A lone tryptophan sat on the largely helical site examined here, among histidines, arginines and several hydrophobic side chains. The target came from Nitrosococcus halophilus, an ATP-dependent transcriptional regulator containing adenylate cyclase related domains, and the sequence may represent just one domain of it.

Target sequence: MEAALEDNHAAIILVAQVGAQREEVLARRNVATVLLHLGDWEAAKQQVEEGLALARDLGAKRFIAGFLHNLGSVLAASGQRLEGEACLQEAYGLICESL

The starting binder was a 125-residue nanobody: QVQLVESGGGSVQAGGSLRLSCAASGSTFYLLIVGWFRQAPGKEREGVAALLVAGGIPYYANSVKGRFTVSLDNAKNTVYLQMNSLKPEDTALYYCAAADFLLGGIFEPKFYLYWGQGTQVTVSA

Co-folded model of the target and the binder:
């Protein structure tokens, strides 16, 4: 788990340097997922917000929906229910469009 | 890791109802997306319903809309699939699956990381 975190953090730095934004989104998804399972909500939220911003720049709706799902879940669980629900409803709309 | 155990399968006549359960363990339940999939002999595994646990937000395949309902019990870390107005074509092995990040389509099996063993549903004419 921790070694996977270090490998993905290194990949994020390298990908940003060479401008390979799609690989960066995947690496941020991987890091966010691990941090969520470890319960490191603050670090997870940061990775999710950065991944979301990048996914929006790419127009990658499926990544946007995934990051919104994670962000909404963390916000709802941490007492920010209105913001969390807004994220989850946006994810819902994007998922419905892909159906 | 997440473990999923399905239950509630069985045999029923057309028009009948069944309720499937998917009990999740070993994870933070509120982070999960839980999908219900089915596979009839000789056919591809297909998604029928899904639930974003945190918001209680359901999704349904067109073939089951109005007949199937997903719900949850947070105290038991359990997702339910209520199947009403069952038809012979609903006969299949039903699987519950989960993901903690949905990279692809909500009904695409390859994006789900955790799978239950399956529970058989048989609907006779």
């Amino acid at each position: 788990m921790e070694a996977a975190l270090e490998d993905n953090h290194a990949a994020i730095i390298l990908v940003a340097q060479v401008g390979a934004q799609r690989e960066e989104v995947l690496a941020r998804r991987n890091v966010a997922t691990v941090l969520l399972h470890l319960g490191d909500w603050e670090a997870a939220k940061q990775q999710v917000e950065e991944g979301l911003a990048l996914a929006r720049d790419l127009g990658a709706k499926r990544f946007i929906a995934g990051f919104l799902h994670n962000l909404g879940s963390v916000l709802a669980a941490s007492g920010q229910r209105l913001e969390g629900e807004a994220c989850l409803q946006e994810a819902y709309g994007l998922i419905c469009e892909s159906l | 890791q997440v473990q999923l155990v399905e239950s509630g399968g069985g045999s029923v006549q057309a028009g009948g109802s069944l309720r499937l359960s998917c009990a999740a363990s070993g994870s933070t339940f509120y982070l999960l997306i839980v999908g219900w999939f089915r596979q009839a002999p000789g056919k591809e595994r297909e998604g029928v319903a899904a639930l974003l646990v945190a918001g209680g937000i359901p999704y349904y395949a067109n073939s089951v809309k109005g007949r199937f309902t997903v719900s949850l019990d947070n105290a038991k870390n359990t997702v339910y699939l209520q199947m009403n107005s069952l038809k012979p074509e609903d006969t299949a092995l039903y699987y519950c699956a989960a993901a903690d990040f949905l990279l692809g389509g909500i009904f695409e099996p390859k994006f789900y990381l955790y799978w239950g063993q399956g529970t058989q549903v048989t609907v006779s004419a």

All structures and binding changes described here were predicted by computation, and none was observed experimentally. Residues are numbered sequentially along each chain, without an antibody numbering scheme. Each variant was made from, and compared with, the best design up to that point, called the template.

D100K replaced an aspartate in the binder's CDR3 that lay against target H37 and hydrogen-bonded to it, while its backbone bonded to target N70. Incorporating D100K was predicted to reduce affinity, and the template was kept. The variant could not be placed reliably on the target. A long, positive lysine probably could not reproduce the bonding of a short hydrogen-bond acceptor.

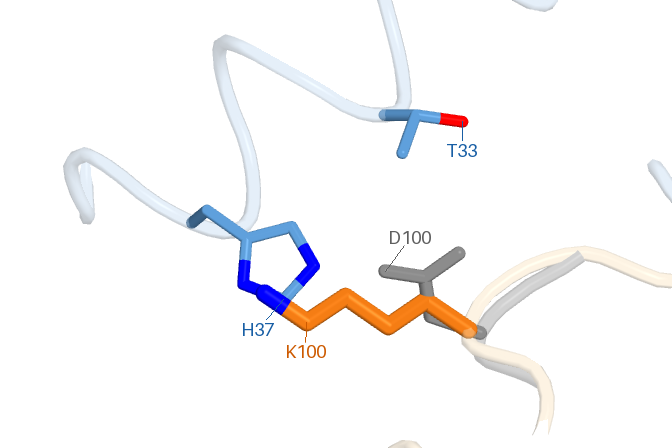
D100K is shown near target T33 and H37, with the old side chain gray, the new one orange and target residues blue. Here and below, any dashes link polar atoms that lie close in one sampled model; the text counts only contacts that most of the models share.

D100L put a hydrophobic side chain of similar size in place of the same aspartate, next to target H37 and N70. This substitution was expected to lower affinity sharply and was not kept. No dependable binding geometry emerged. Together with the lysine result, this suggested that the position needed the polar chemistry of the carboxylate as well as its size.

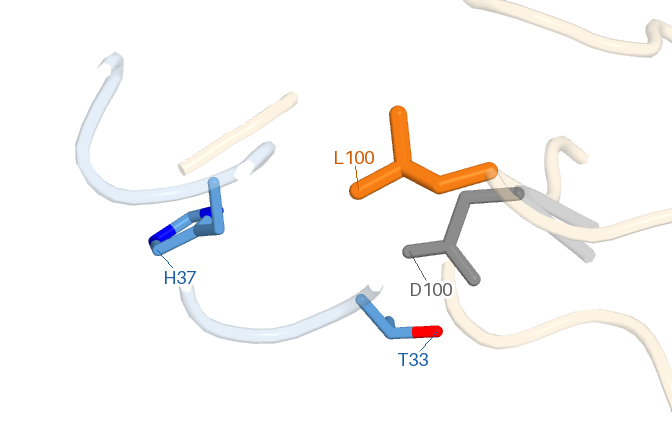
D100L is shown beside target T33 and H37.

I57T, in CDR2, exchanged an isoleucine resting on target L88 and Y92 for a smaller, polar threonine. With I57T, predicted binding went up, and the variant became the template. T57 hydrogen-bonded to target Y92, and the nanobody shifted. Binder Q1 now met target H37, and binder F29 met target W41 and S73, while binder Y30, L31 and I33 left target A77, L36 and H69, respectively. The gain could have come from the new bond, the new seating or both.

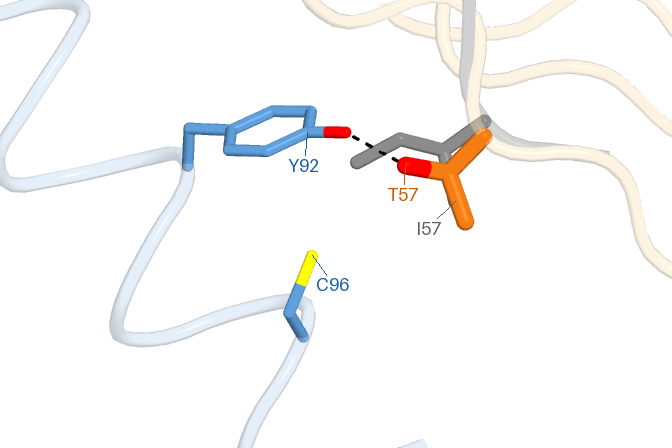
I57T is shown with target Y92 and C96, the old binder laid onto the new pose.

Y59L removed a CDR2 aromatic ring that, in the shifted template, leaned on target L99. The modelled binding of the Y59L variant was far weaker than that of the template, so tyrosine stayed. The complex was too uncertain to read contacts from. Leucine was hydrophobic enough for such a partner, but may have lacked the ring's reach and flat surface.

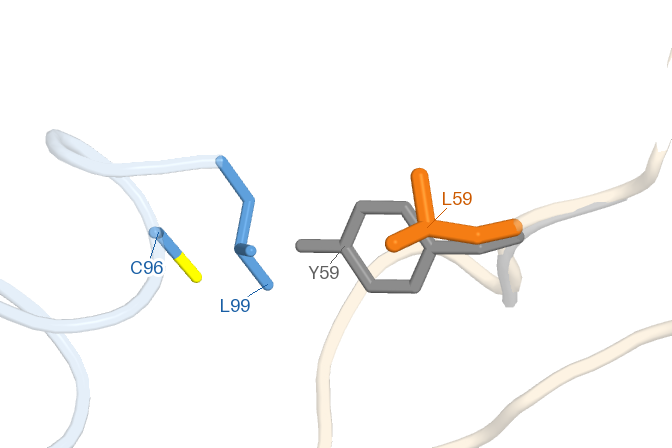
Y59L is overlaid on the earlier pose beside target C96 and L99.

T57D placed a negative charge where the binder's threonine hydrogen-bonded to target Y92. Incorporating it did not appreciably alter computed affinity, and T57 was retained. D57 also bonded to Y92, and binder A54 gained contact with that tyrosine. Since threonine had outranked isoleucine and aspartate matched it, a small polar partner for Y92 seemed to matter more than charge.

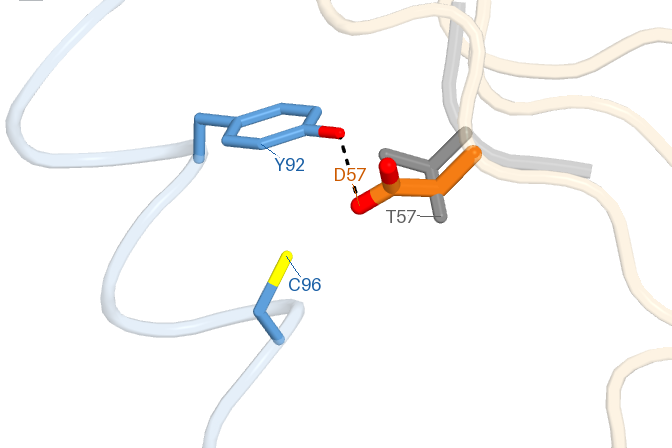
T57D is shown beside target Y92 and C96.

A54D+F101L changed a CDR2 alanine that only grazed target Y92 and a CDR3 phenylalanine nestled among target R29, F63, G66, F67 and N70. The pair was expected to lower affinity greatly and was dropped. No trustworthy placement was found. Losing a ring so well surrounded was a plausible cause, but its effect could not be separated from that of the new charge at position 54.

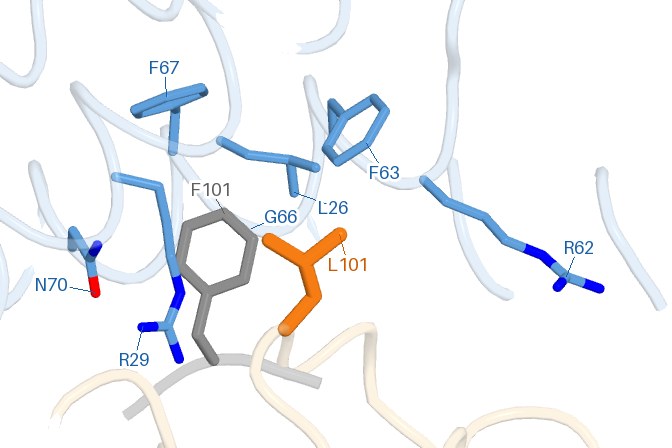
F101L is shown among target L26, R29, R62, F63, G66, F67 and N70.

F29S+L113Q removed the CDR1 phenylalanine lying across target W41, S73, V74 and A77, along with a CDR3 leucine that brushed target T33. Predicted binding fell steeply, and the template stood. The nanobody adopted a different orientation, with S29 just reaching target R81 and Q113 making no consistent contact. Loss of the aromatic packing seemed the likelier cause, although neither substitution was tested alone.

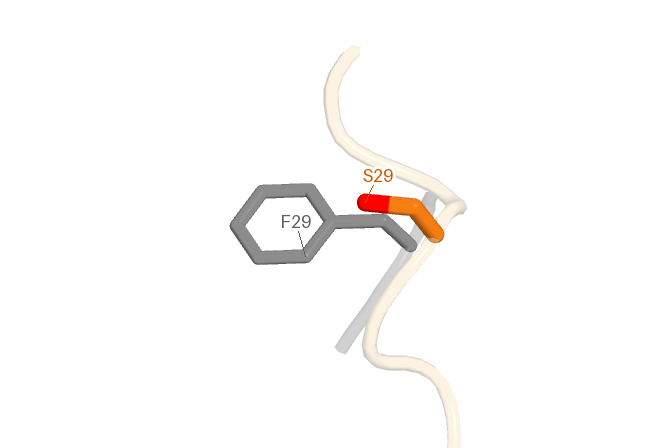
F29S is shown with the old binder laid onto the new pose and no target residue near enough to draw.

L32I moved the branch point of a CDR1 side chain that touched target H69 and I95. The L32I variant's computed binding was weaker than the template's, and leucine was kept. I32 reached the same target residues, but a hydrogen bond from binder D100 to target N70 disappeared. Branching closer to the backbone may have altered the fit enough to disturb CDR3.

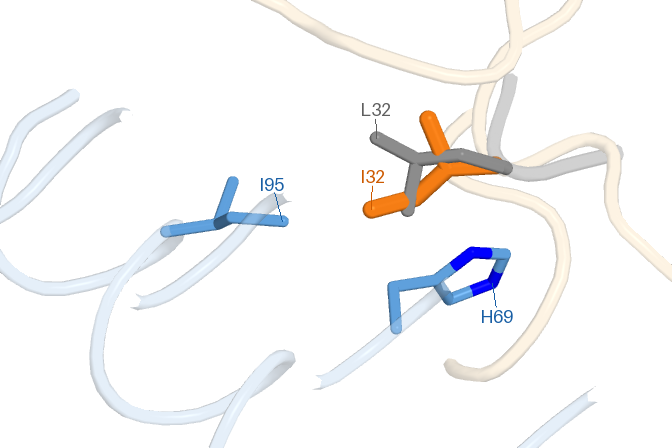
L32I is shown with target H69 and I95.

L32F put a larger, aromatic side chain in place of that leucine, against target H69 and I95. Incorporating L32F was predicted to cut affinity severely, and it was set aside. The variant had no well-defined bound position. With both an isomer and a larger residue faring worse, this spot appeared to select for leucine's shape as well as its hydrophobicity.

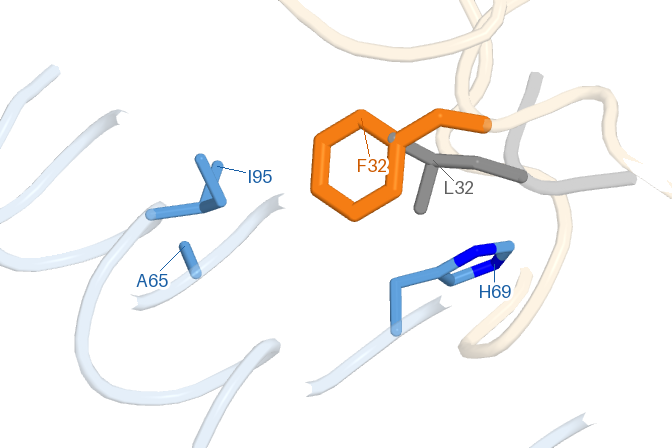
L32F is shown with target A65, H69 and I95.

G104Y added a bulky ring to a CDR3 glycine whose backbone hydrogen-bonded to target R62. G104Y in the binder was expected to lower affinity substantially, so glycine remained. The new contacts could not be established. Tyrosine may have crowded the close approach to R62 or disfavored a loop conformation that glycine allowed.

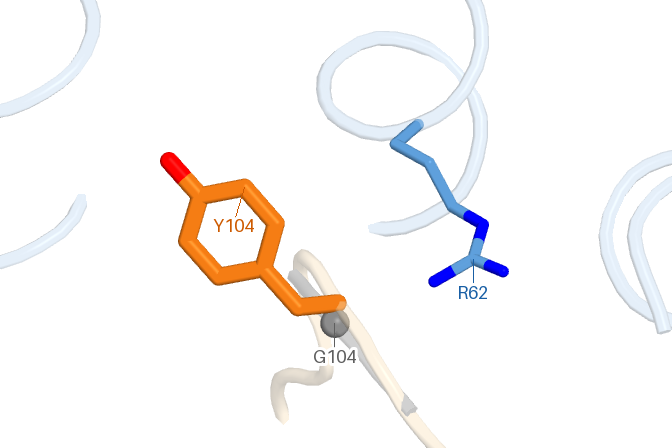
G104Y is overlaid on the earlier pose next to target R62.

L31Q introduced an amide at a CDR1 leucine in only marginal contact with target H69. With L31Q, modelled binding went down sharply, and the template was unchanged. No reliable complex resulted, and the old contact was too slight to explain the loss. The leucine may have helped to hold the loop in shape.

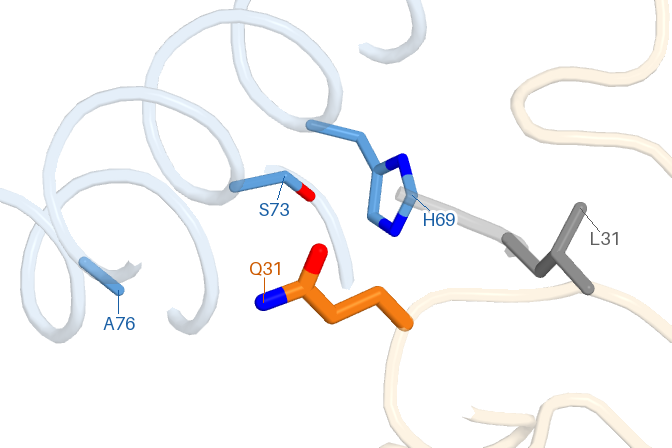
L31Q is overlaid on the earlier pose near target H69, S73 and A76.

Y30F+L32F took the hydroxyl from a CDR1 tyrosine resting on target L36 and enlarged the leucine beside target H69 and I95. This variant's predicted binding was far weaker than the template's, and neither substitution was kept. Its placement remained uncertain. Because L32F alone had caused a large predicted loss, the result said little about the hydroxyl of binder Y30.

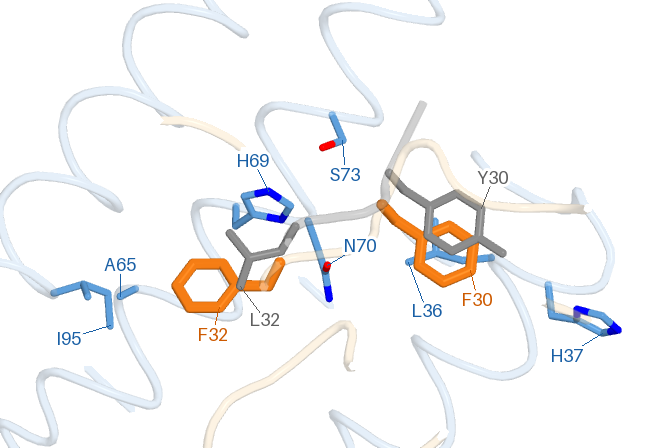
Y30F+L32F is shown with target L36, H37, A65, H69, N70, S73 and I95.

F29Y+L31D added a hydroxyl to the binder ring on target W41, S73, V74 and A77, and put an acid in place of the leucine skimming target H69. Incorporating both greatly reduced computed affinity, and the pair was discarded. There was no convincing bound arrangement. The result echoed the earlier polar substitution at position 31, though burying a hydroxyl at position 29 could also have contributed.

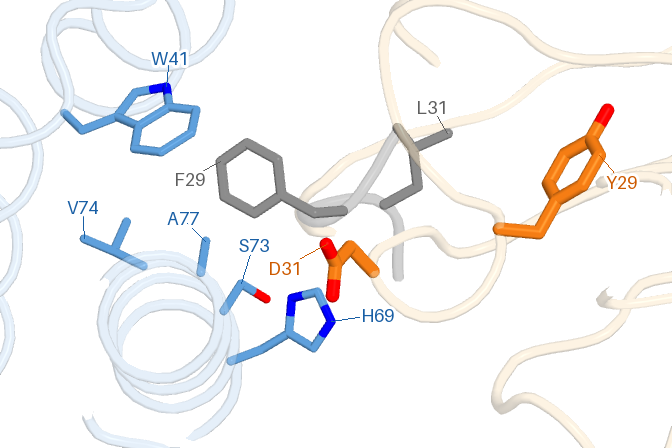
F29Y+L31D is overlaid on the earlier pose with target W41, H69, S73, V74 and A77.

L103D replaced a CDR3 leucine lying against target F63 with aspartate. The substitution was expected to raise affinity for the target and was carried into the template. D103 kept the F63 contact and formed a salt bridge with target R29. Meanwhile binder D100 lost its own salt bridge to that arginine, and binder F101 lost contact with target N70. Position 103 may have been the better place from which to pair with the arginine's positive charge.

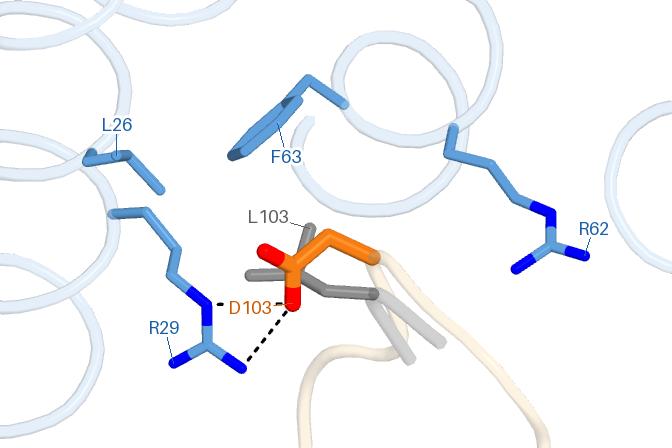
L103D is shown among target L26, R29, R62 and F63.

F29W+D100F enlarged the binder ring on target W41, S73 and A77 and replaced the CDR3 aspartate at position 100. That aspartate now hydrogen-bonded to target T33 and N70, with backbone bonds to target H69 and N70. Predicted binding dropped steeply, and the template was retained. The variant could not be positioned with confidence. Losing the carboxylate fitted both earlier results at position 100, but the tryptophan's share was unknown.

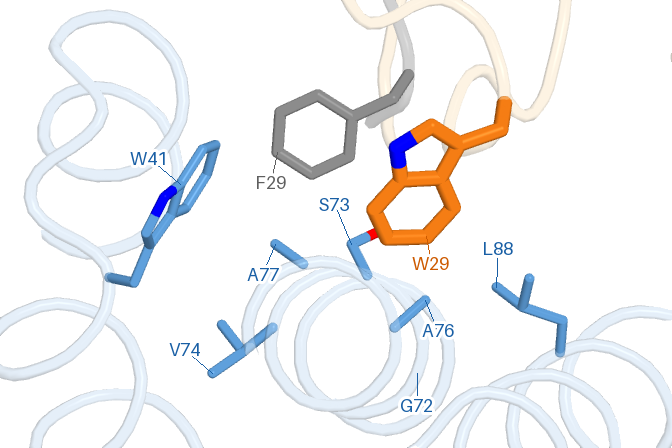
F29W is shown with target W41, G72, S73, V74, A76, A77 and L88.

G55V gave a branched side chain to a CDR2 glycine that scarcely reached target Y92. The G55V variant's modelled binding was weaker than the template's, and glycine stayed. V55 touched target E85 and L88, and its backbone bonded to target R81. The nanobody shifted, bringing binder Y30 onto target S73 and A77 and binder L31 onto target L36. However, binder Q1 left target H37 and binder F29 left target W41, losses that the added contacts apparently did not repay.

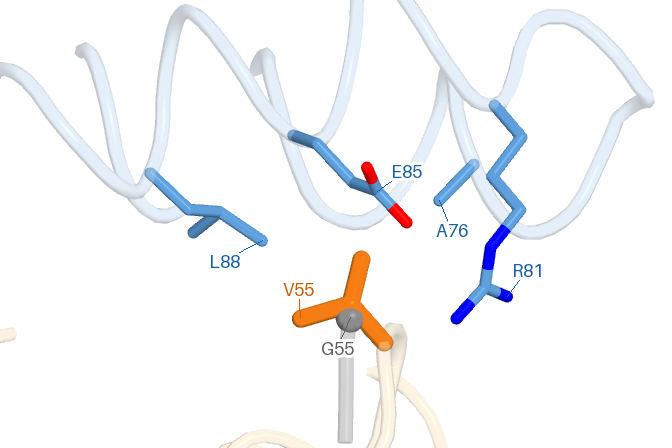
G55V is shown with target A76, R81, E85 and L88, the old binder laid onto the new pose.

S27R+F111M changed a CDR1 serine at the fringe of target W41 and a CDR3 phenylalanine that lightly touched target R29. Incorporating the pair was predicted to boost affinity, and both substitutions entered the template. R27 lay against target G39 and W41 and hydrogen-bonded to the backbone of target H37, while M111 remained peripheral. Arginine's length and flat guanidinium group offered a plausible fit beside the tryptophan, but no variant isolated either substitution.

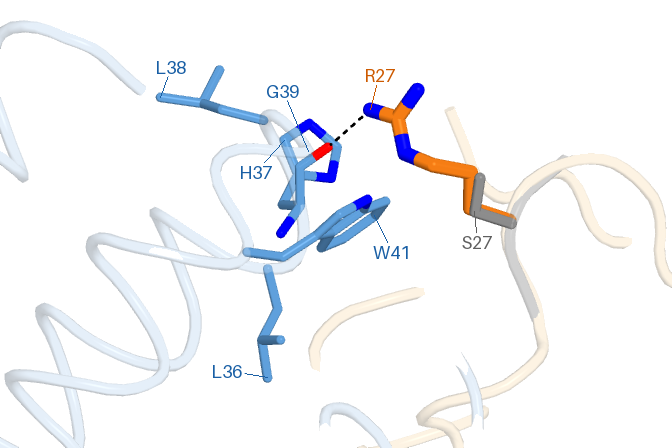
S27R is shown with target L36, H37, L38, G39 and W41.

The best design overall carried S27R+I57T+L103D+F111M. It was predicted to bind far better than the starting nanobody, and its interface was modelled with confidence.

Final sequence: QVQLVESGGGSVQAGGSLRLSCAASGRTFYLLIVGWFRQAPGKEREGVAALLVAGGTPYYANSVKGRFTVSLDNAKNTVYLQMNSLKPEDTALYYCAAADFLDGGIFEPKMYLYWGQGTQVTVSA

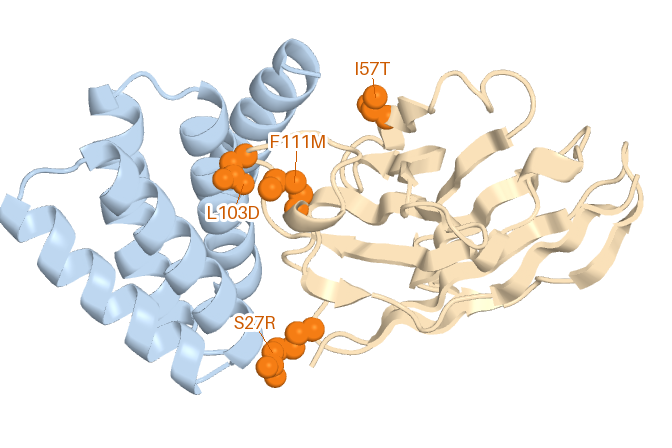
The whole final complex is shown with the target pale blue, the binder pale orange and the side chains that differ from the start as orange spheres.

The predictions favored a binder with closely fitted hydrophobic side chains across these helices. Binder F29 covered target W41, S73 and A77, and binder F101 sat among target R29, F63, G66 and F67, although both rings were only ever changed alongside another residue. Single substitutions supported leucine at binder position 32, against target H69 and I95, and tyrosine at position 59, against target L99.

Around that packing, the predictions favored polar groups with specific partners. These were an aspartate at binder position 100 for target T33 and N70, another at 103 for target R29, and a small hydrogen-bonding residue at 57 for target Y92. Arginine at binder position 27, introduced together with methionine at 111, extended the contacts around target H37 and W41.

The computed results argued against lysine or a hydrophobic residue at binder position 100, a reshaped side chain at 32, a polar one at 31, and bulk in place of the glycines at 55 and 104. Binder L31 and G55 hardly touched the target in the templates where they were changed, so sparse contact did not mean that a position was free to vary.